# Shaping a nanobody against an SH3 domain-containing protein

The target was an SH3 domain-containing protein from Rhodocyclales, or possibly one domain of it: MRRLSFAIALLCSMTSASALEFVSLANNAIVLDANSRLAKPQFILLKGTPVEQLVVLESWVKLREASGGIGWVERSAISATRSVIVTAPTADVRQAATPDAPVVFSVTRDLLLEPVDKPVGPWIKVRHRDGRSGFIEVRAVWGL

The starting binder was a nanobody of 112 residues: EVQLVESGGGLVQAGGSLRLSCVASGINLGSNLVAWYRQPPGNERDWVATIWLGVTFYADSVKGRFTVSRDNAKNTLYLQMNSLEPEDTATYYCWDQKYDIWGQGTLVTVSS

Backbone model:
């Protein structure tokens, strides 16, 4: 008599906490002081602004923005699209990941950039909304 | 209060080893991008090593000699420095990218 052993493989999905830590706004959003539509408005964040997710609920997210502001938005205001914001007064975006490379363009505080790839040492490759790309120092941006 | 505090610097002979520590308080290093920089006497602050999400990067001048690591249970960043050279003489700083904060530095002096 053969015994039929059914091995049910439980797929243990390993979620990366880093993949959920930084996200961006899908639209312009009013940041509230509580997780309620009746809550008090605090400030506004623009579409594409990177944010740190502090608490993720079914319909609400508590977030932190680059200057330290904290509040709540509806989860529908969140996009998984990656973004970084310039925090330095000025910074250069260079053709290669070295301080000697030619400057492609310069940026100022609050400009939004798309991180194209993972950081390489002190550099990260970014893309401007107009299609130009290059390497910026990681210490000039926030949202990674 | 948020701060980073470096320690473990000192005087060491060429070829020797040191281990630097950077203890965070008021913040959690977690999975943040954290880095070591160094400032040689009379010079600008230069990048040394970065750790982010378990991936490490090193300046060419320290590859194979230095190892950056992080112990999240102790909220501490480390720099193991082996085969030290006089050119490694500098004040070493740790930096946390998420909070944009620096430690006050620890002096490493490598004598011949």
């Amino acid at each position: 008599m053969r015994r039929l052993s059914f091995a049910i493989a439980l797929l243990c999905s390993m979620t990366s906490a880093s993949a959920l830590e930084f996200v961006s706004l899908a639209n312009n959003a009013i940041v509230l002081d509580a997780n309620s539509r009746l809550a008090k408005p605090q400030f506004i964040l623009l579409k594409g602004t990177p944010v740190e997710q502090l608490v993720v609920l079914e319909s609400w997210v508590k977030l932190r923005e680059a200057s330290g502001g904290i509040g709540w938005v509806e989860r529908s205001a969140i996009s998984a699209t990656r973004s970084v914001i310039v925090t330095a007064p000025t910074a250069d975006v260079r053709q290669a990941a070295t301080p000697d490379a030619p400057v492609v363009f310069s940026v100022t505080r609050d400009l939004l950039l798309e991180p194209v790839d993972k950081p390489v040492g002190p550099w990260i490759k970014v893309r401007h909304r107009d299609g130009r790309s290059g390497f910026i120092e990681v210490r000039a941006v926030w949202g990674l | 209060e948020v701060q980073l505090v470096e320690s473990g610097g000192g005087l060491v002979q060429a070829g020797g080893s040191l281990r630097l520590s950077c203890v965070a308080s008021g913040i959690n290093l977690g999975s943040n991008l954290v880095a070591w920089y160094r400032q040689p006497p009379g010079n600008e602050r230069d990048w040394v090593a970065t750790i982010w999400l378990g991936v490490t990067f090193y300046a060419d001048s320290v590859k194979g000699r230095f190892t950056v690591s992080r112990d999240n249970a102790k909220n501490t960043l480390y720099l193991q420095m082996n085969s030290l050279e006089p050119e490694d003489t500098a004040t070493y700083y740790c930096w946390d990218q998420k909070y944009d904060i620096w430690g006050q530095g620890t002096l490493v002096t490598v004598s011949s």

All structures and outcomes here were predicted computationally, and none has been tested in the lab. Numbering runs sequentially along each chain, without an antibody numbering scheme.

The site had three parts. A target loop running through K118, P119, V120, G121 and P122 met the binder's L33 in CDR1, W47 in the framework, and W52 and F57 in CDR2. The target's helical V138 and R139, just before its C-terminal tail, lay against W95 in CDR3. Finally, a largely charged patch of target residues E21, F22, E52 and R64 faced K98 and Y99, also in CDR3.

Each variant was built from the best design so far, called the reference, and compared with it.

Variant 1. The first change was Q97->L in CDR3, where the glutamine had only brushed the target's V138 and its tail, V141 to L144. Computed binding went down, and the variant could not be placed reliably on the target. Leucine might seem a natural partner for such nonpolar neighbours, but it cannot hydrogen bond to the backbone groups that a tail also presents. That may have mattered here.

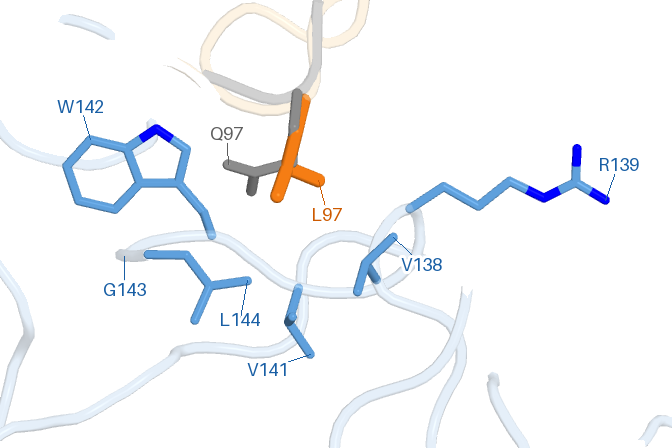
Q97->L near target V138, R139 and V141 to L144, with the variant laid onto the earlier pose, the old side chain gray, the new one orange and target residues blue. Throughout, dashed lines are the polar contacts of just the one model drawn; a bond that most other predictions lack is treated as absent in the text.

Variant 2. Q97->I replaced the same glutamine, loosely set against the target's tail, with a side chain that branches closer to the backbone. It was predicted to bind more weakly, again without a dependable binding arrangement. Two differently shaped hydrocarbons had fared alike, which suggested that losing the polar amide was the problem. The starting design remained the reference.

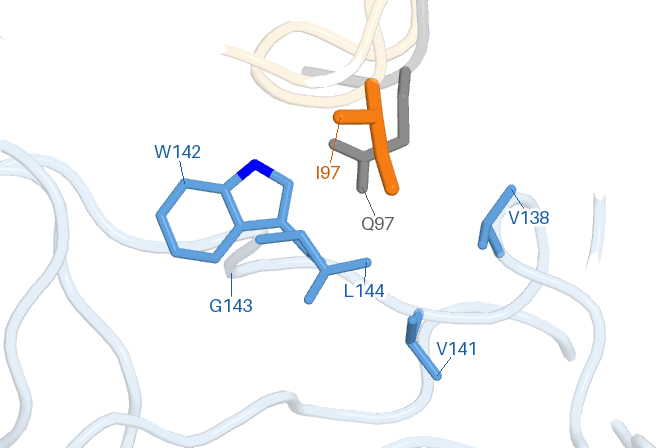
Q97->I beside target V138 and V141 to L144.

Variant 3. In CDR2, F57->I exchanged the ring resting on target V120 and G121 for a branched aliphatic group. This was predicted to be damaging, and the binder's position became uncertain. Glycine has no side chain, so a flat ring can lie close along its backbone, and isoleucine may have fitted that surface less well.

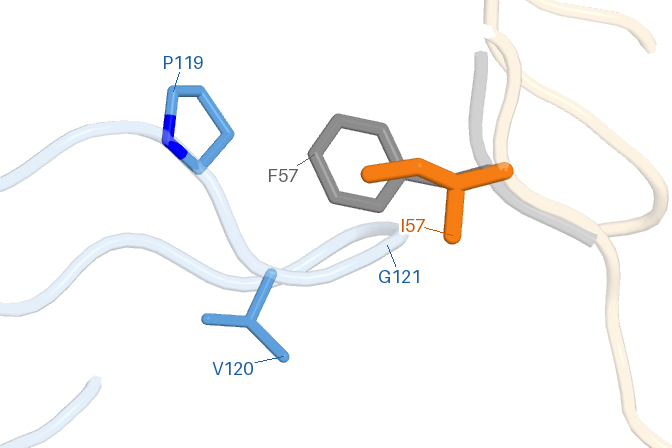
F57->I next to target P119, V120 and G121.

Variant 4. Three changes came together: F57->S, W95->Y and Q97->W. The old F57 had covered target V120 and G121, W95 had leaned on V138 and R139, and Q97 had skimmed the tail. Computed binding fell, and no convincing complex emerged. Two aromatic contacts were altered while a large ring was added near the tail, so the loss could not be assigned to any one change.

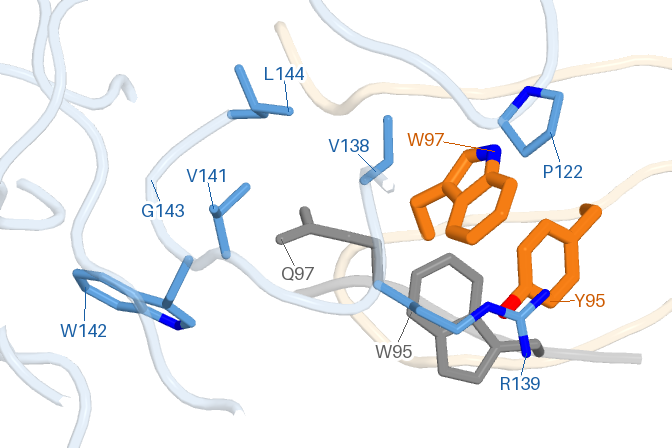
Q97->W and W95->Y with target P122, V138, R139 and V141 to L144.

Variant 5. K98->R changed a well-connected CDR3 residue. The lysine had formed salt bridges with target E21 and E52, lain against F22 and E52, and made a backbone hydrogen bond with W142. The variant was predicted to bind more tightly and became the reference. Arginine kept these interactions apart from the bridge to E21. Its broad, flat charged group may have suited the surface of F22 and E52, though the contacts alone did not explain the gain.

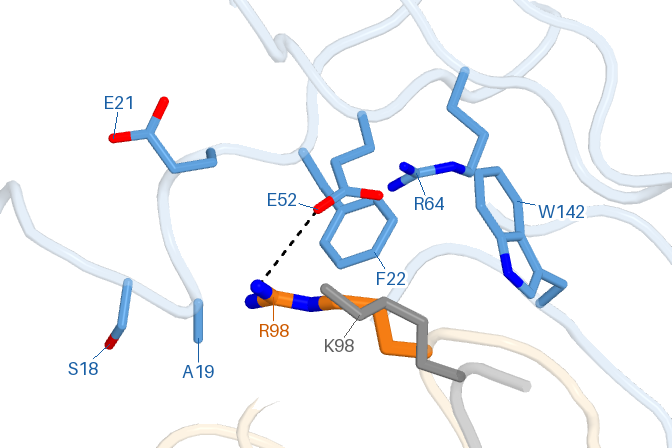
K98->R among target residues including E21, F22, E52, R64 and W142.

Variant 6. R98->Q put a neutral amide in place of the arginine that engaged target F22, E52 and W142. Computed binding stayed about level, and the reference kept R98. However, the nanobody now sat in a different pose, where Q98 had no lasting contact with the target. The similar outcome therefore described another way of docking, and did not show that the original one could do without the charge.

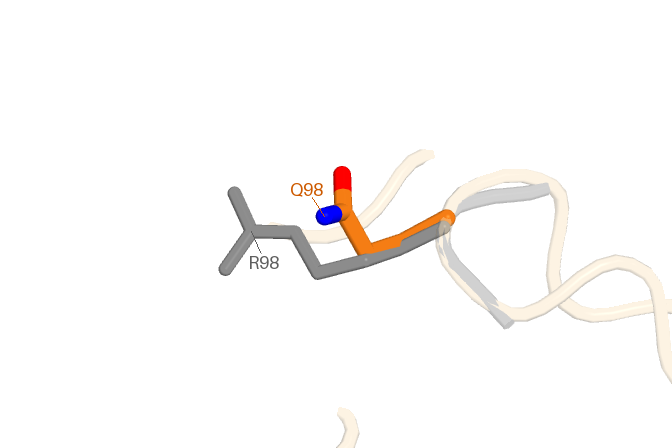
R98->Q with the old binder laid onto the new pose, where no target residue is close enough to be drawn.

Variant 7. F57->Y added a hydroxyl to the ring lying over target V120 and G121. The change was predicted to be advantageous and was carried forward. Tyrosine touched the same residues, while elsewhere the binder's R98 came close to the similarly charged target R64. Neither observation accounted for the improvement. One possibility is that a ring with a polar tip suited a position partly open to water.

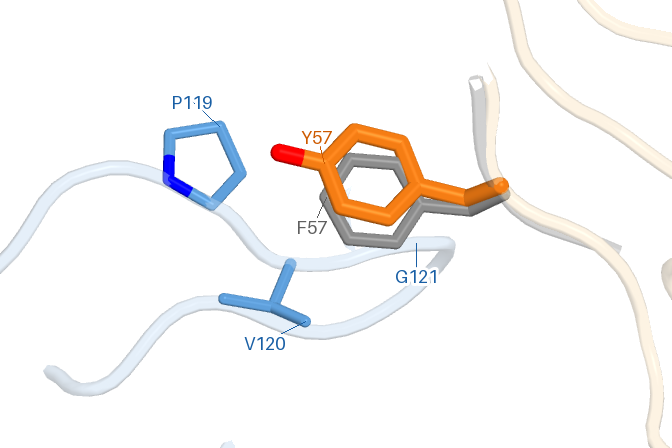
F57->Y against target P119, V120 and G121.

Variant 8. Y57->T swapped that ring on target V120 and G121 for a small residue that also carries a hydroxyl. It was predicted to be tolerated, with no clear gain, so Y57 stayed. Threonine merely grazed G121. A ring was evidently not essential here, and the contrast with isoleucine, which branches in the same way, hinted that polarity counted as well as shape.

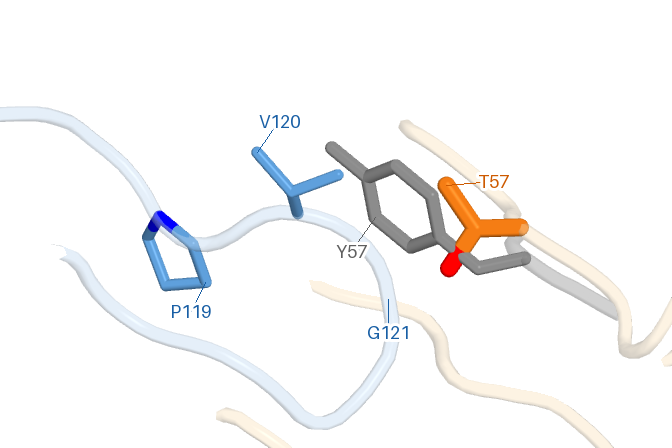
Y57->T near target P119, V120 and G121.

Variant 9. Next came R98->H. In the reference, the arginine lay against target E52 and formed a salt bridge with it, sat near R64, and made the backbone hydrogen bond with W142. Computed binding dropped sharply, leaving no trustworthy pose. Histidine is shorter and mostly uncharged at neutral pH, so it probably could not maintain the salt bridge. Glutamine had also lacked the charge, but that variant had found another way to dock.

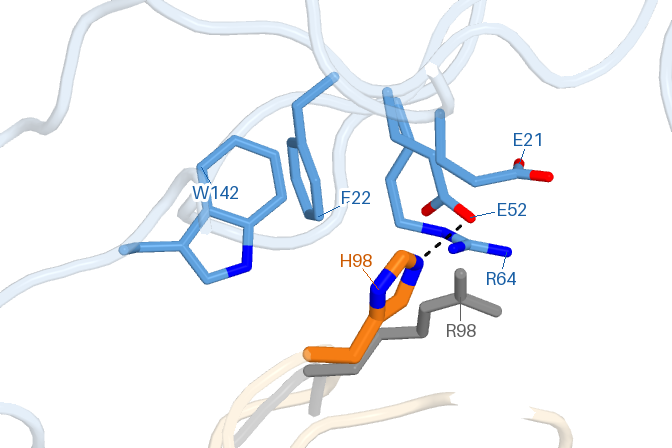
R98->H with target E21, F22, E52, R64 and W142.

Variant 10. Y57->L placed leucine where tyrosine had covered target V120 and G121. The variant was predicted to bind much more weakly, and its placement was unreliable. Leucine and isoleucine offer neither a flat face nor a hydroxyl, whereas phenylalanine, tyrosine and threonine each offer at least one. That pattern suggested that nonpolar bulk alone did not suit this part of the loop.

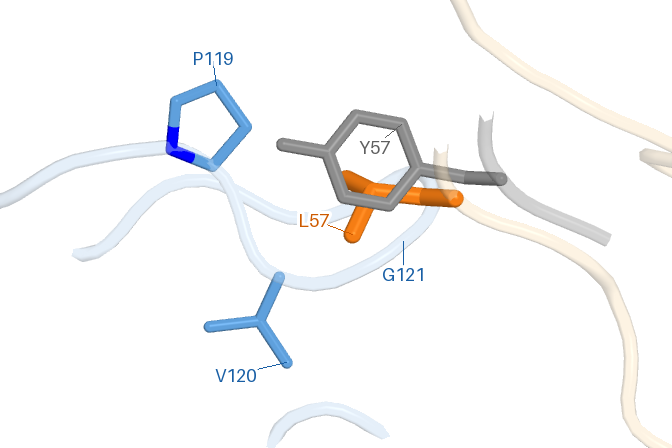
Y57->L beside target P119, V120 and G121.

Variant 11. W52->Y made a CDR2 aromatic smaller where it rested against target P119. Computed binding went up, and this became the new reference. Tyrosine kept the proline contact, and the binder's neighbouring L53 now met target K118. Aromatic rings stack well on proline, and the smaller ring may have preserved that pairing while letting CDR2 settle closer.

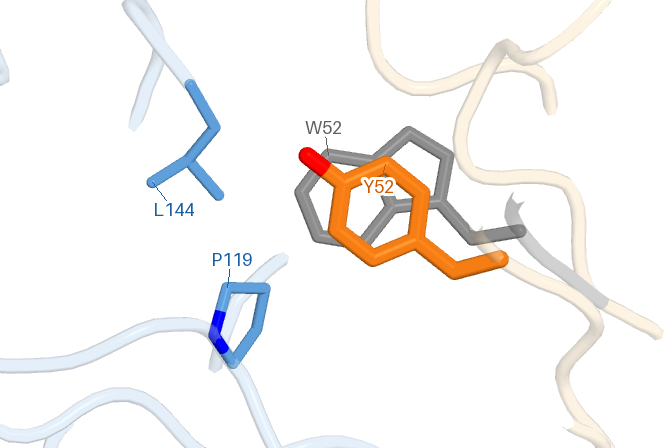
W52->Y with target P119 and L144.

Variant 12. Q97->N shortened the CDR3 amide, which by now lay against target L144. Predicted binding was essentially unchanged, and the change was not kept. Asparagine made a hydrogen bond to the backbone of target V141, but the contact with L144 and the one between binder L53 and target K118 disappeared. The gain and losses may have cancelled. Compared with leucine and isoleucine, the result supported a preference for an amide beside the tail.

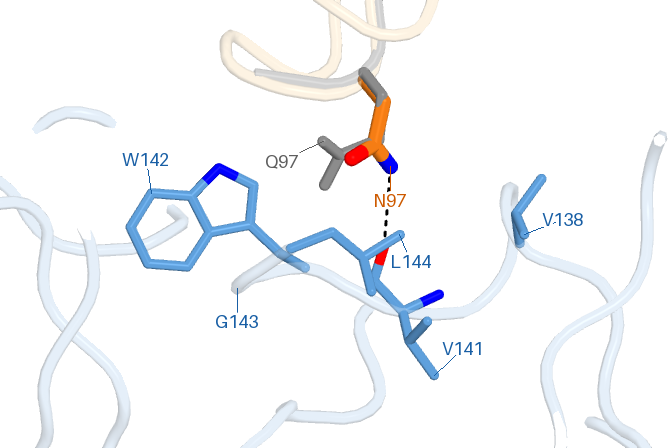
Q97->N alongside target V138 and V141 to L144.

Variant 13. T50->S removed a methyl group from a CDR2 residue that only just reached target G121. Computed binding hardly moved, and the reference retained T50. Serine made the same faint contact, while the binder's W102 gained one with target R139 to no evident benefit. The methyl group seemed to contribute little.

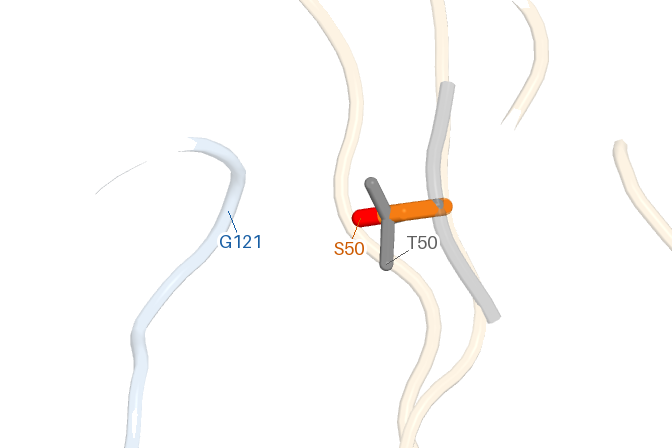
T50->S near target G121.

Variant 14. L33->Y, Q97->N and R98->K were made together. L33 in CDR1 had touched target P119, Q97 had touched L144, and R98 had bridged to E21 and E52, with further contacts at F22, R64 and W142. The combination was predicted to bind far more tightly, and all three changes entered the reference. Y33 reached across target P119, G121, V138 and L144 and hydrogen bonded to the backbone of G121. N97 bonded to the V141 backbone while touching L144, and K98 held both salt bridges and the contacts with F22 and W142. A tyrosine linking the loop to the helix and tail is an appealing explanation, especially as N97 alone had been neutral and lysine had earlier trailed arginine. Still, Y33 was never tried alone, so the gain belonged to the set.

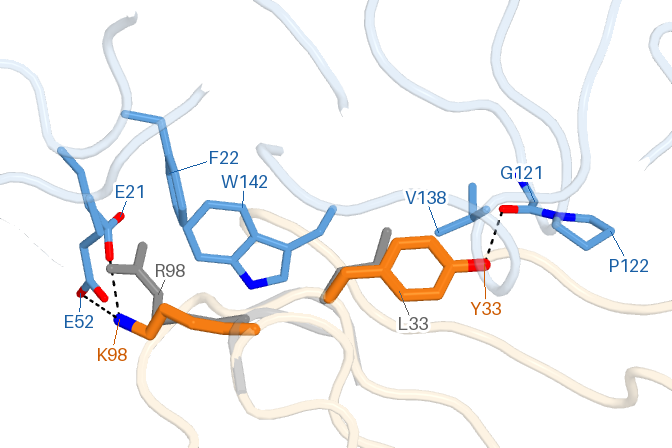
R98->K and L33->Y with target E21, F22, E52, G121, P122, V138 and W142.

Variant 15. This variant combined Y33->L, Y57->V and Y99->R. Y33 had spanned the target's loop, helix and tail, Y57 had covered V120 and G121, and Y99 had lightly touched R64. The set was predicted to be very damaging, with no well-defined complex. It removed the hydrogen-bonding ring at 33, put another aliphatic residue at 57, and added positive charge near target R64. Any of these could have contributed, and the reference stood.

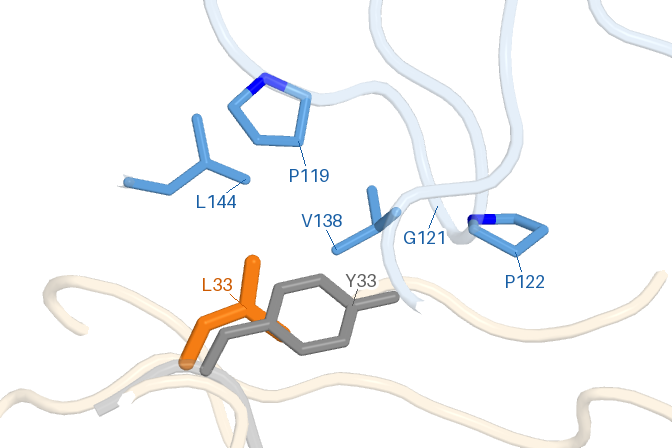
Y33->L with target P119, G121, P122, V138 and L144.

Variant 16. T50->E put a longer, negatively charged side chain where threonine had skirted target G121. Computed binding declined. Glutamate pressed against G121 and the binder's Y52 gained a contact with L144, but Y33 no longer lay against G121, and framework R45 lost its backbone hydrogen bond with target R139. The glutamate may have crowded Y33 and shifted the binder, with no charged partner to compensate.

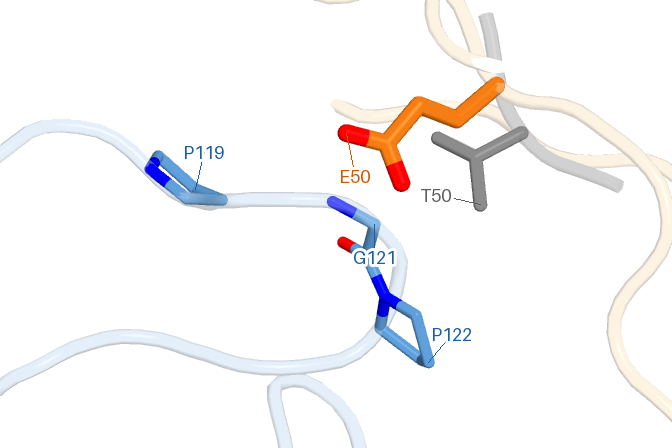
T50->E near target P119, G121 and P122.

The best design overall was variant 14: EVQLVESGGGLVQAGGSLRLSCVASGINLGSNYVAWYRQPPGNERDWVATIYLGVTYYADSVKGRFTVSRDNAKNTLYLQMNSLEPEDTATYYCWDNKYDIWGQGTLVTVSS

It differed from the start by L33->Y, W52->Y, F57->Y and Q97->N, with position 98 back at lysine. Its interface was modelled with confidence, and it was predicted to bind far more tightly than the starting nanobody.

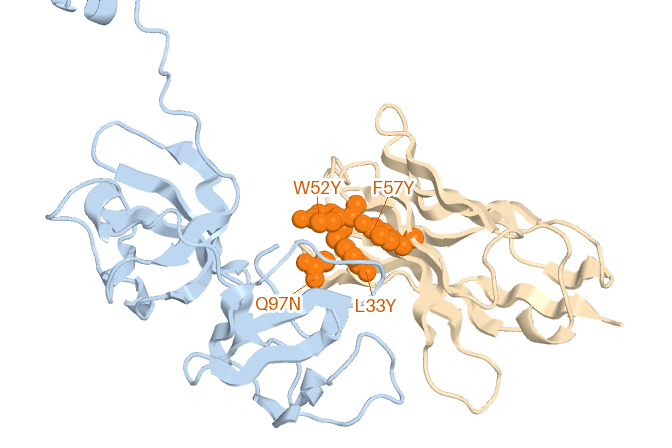
The whole final complex, with the target pale blue, the binder pale orange and the side chains that differ from the start as orange spheres.

Against the target's K118 to P122 loop, the predictions favored aromatic side chains, particularly tyrosine. The best design had Y52 on P119, Y57 on V120 and G121, and Y33 reaching from the loop to V138 and L144, although Y33 was only assessed alongside other changes. Binder W47 and L53 completed that surface, while W95, Y37 and R45 met target R139. None of those five was varied alone.

In CDR3, the predictions favored an amide at 97 beside the target's tail, and a long, positive lysine or arginine at 98 to reach target E21 and E52. Position 50 did best as a small threonine or serine. The choices to avoid, by these predictions, were leucine or isoleucine at 57 and 97, histidine at 98 and glutamate at 50.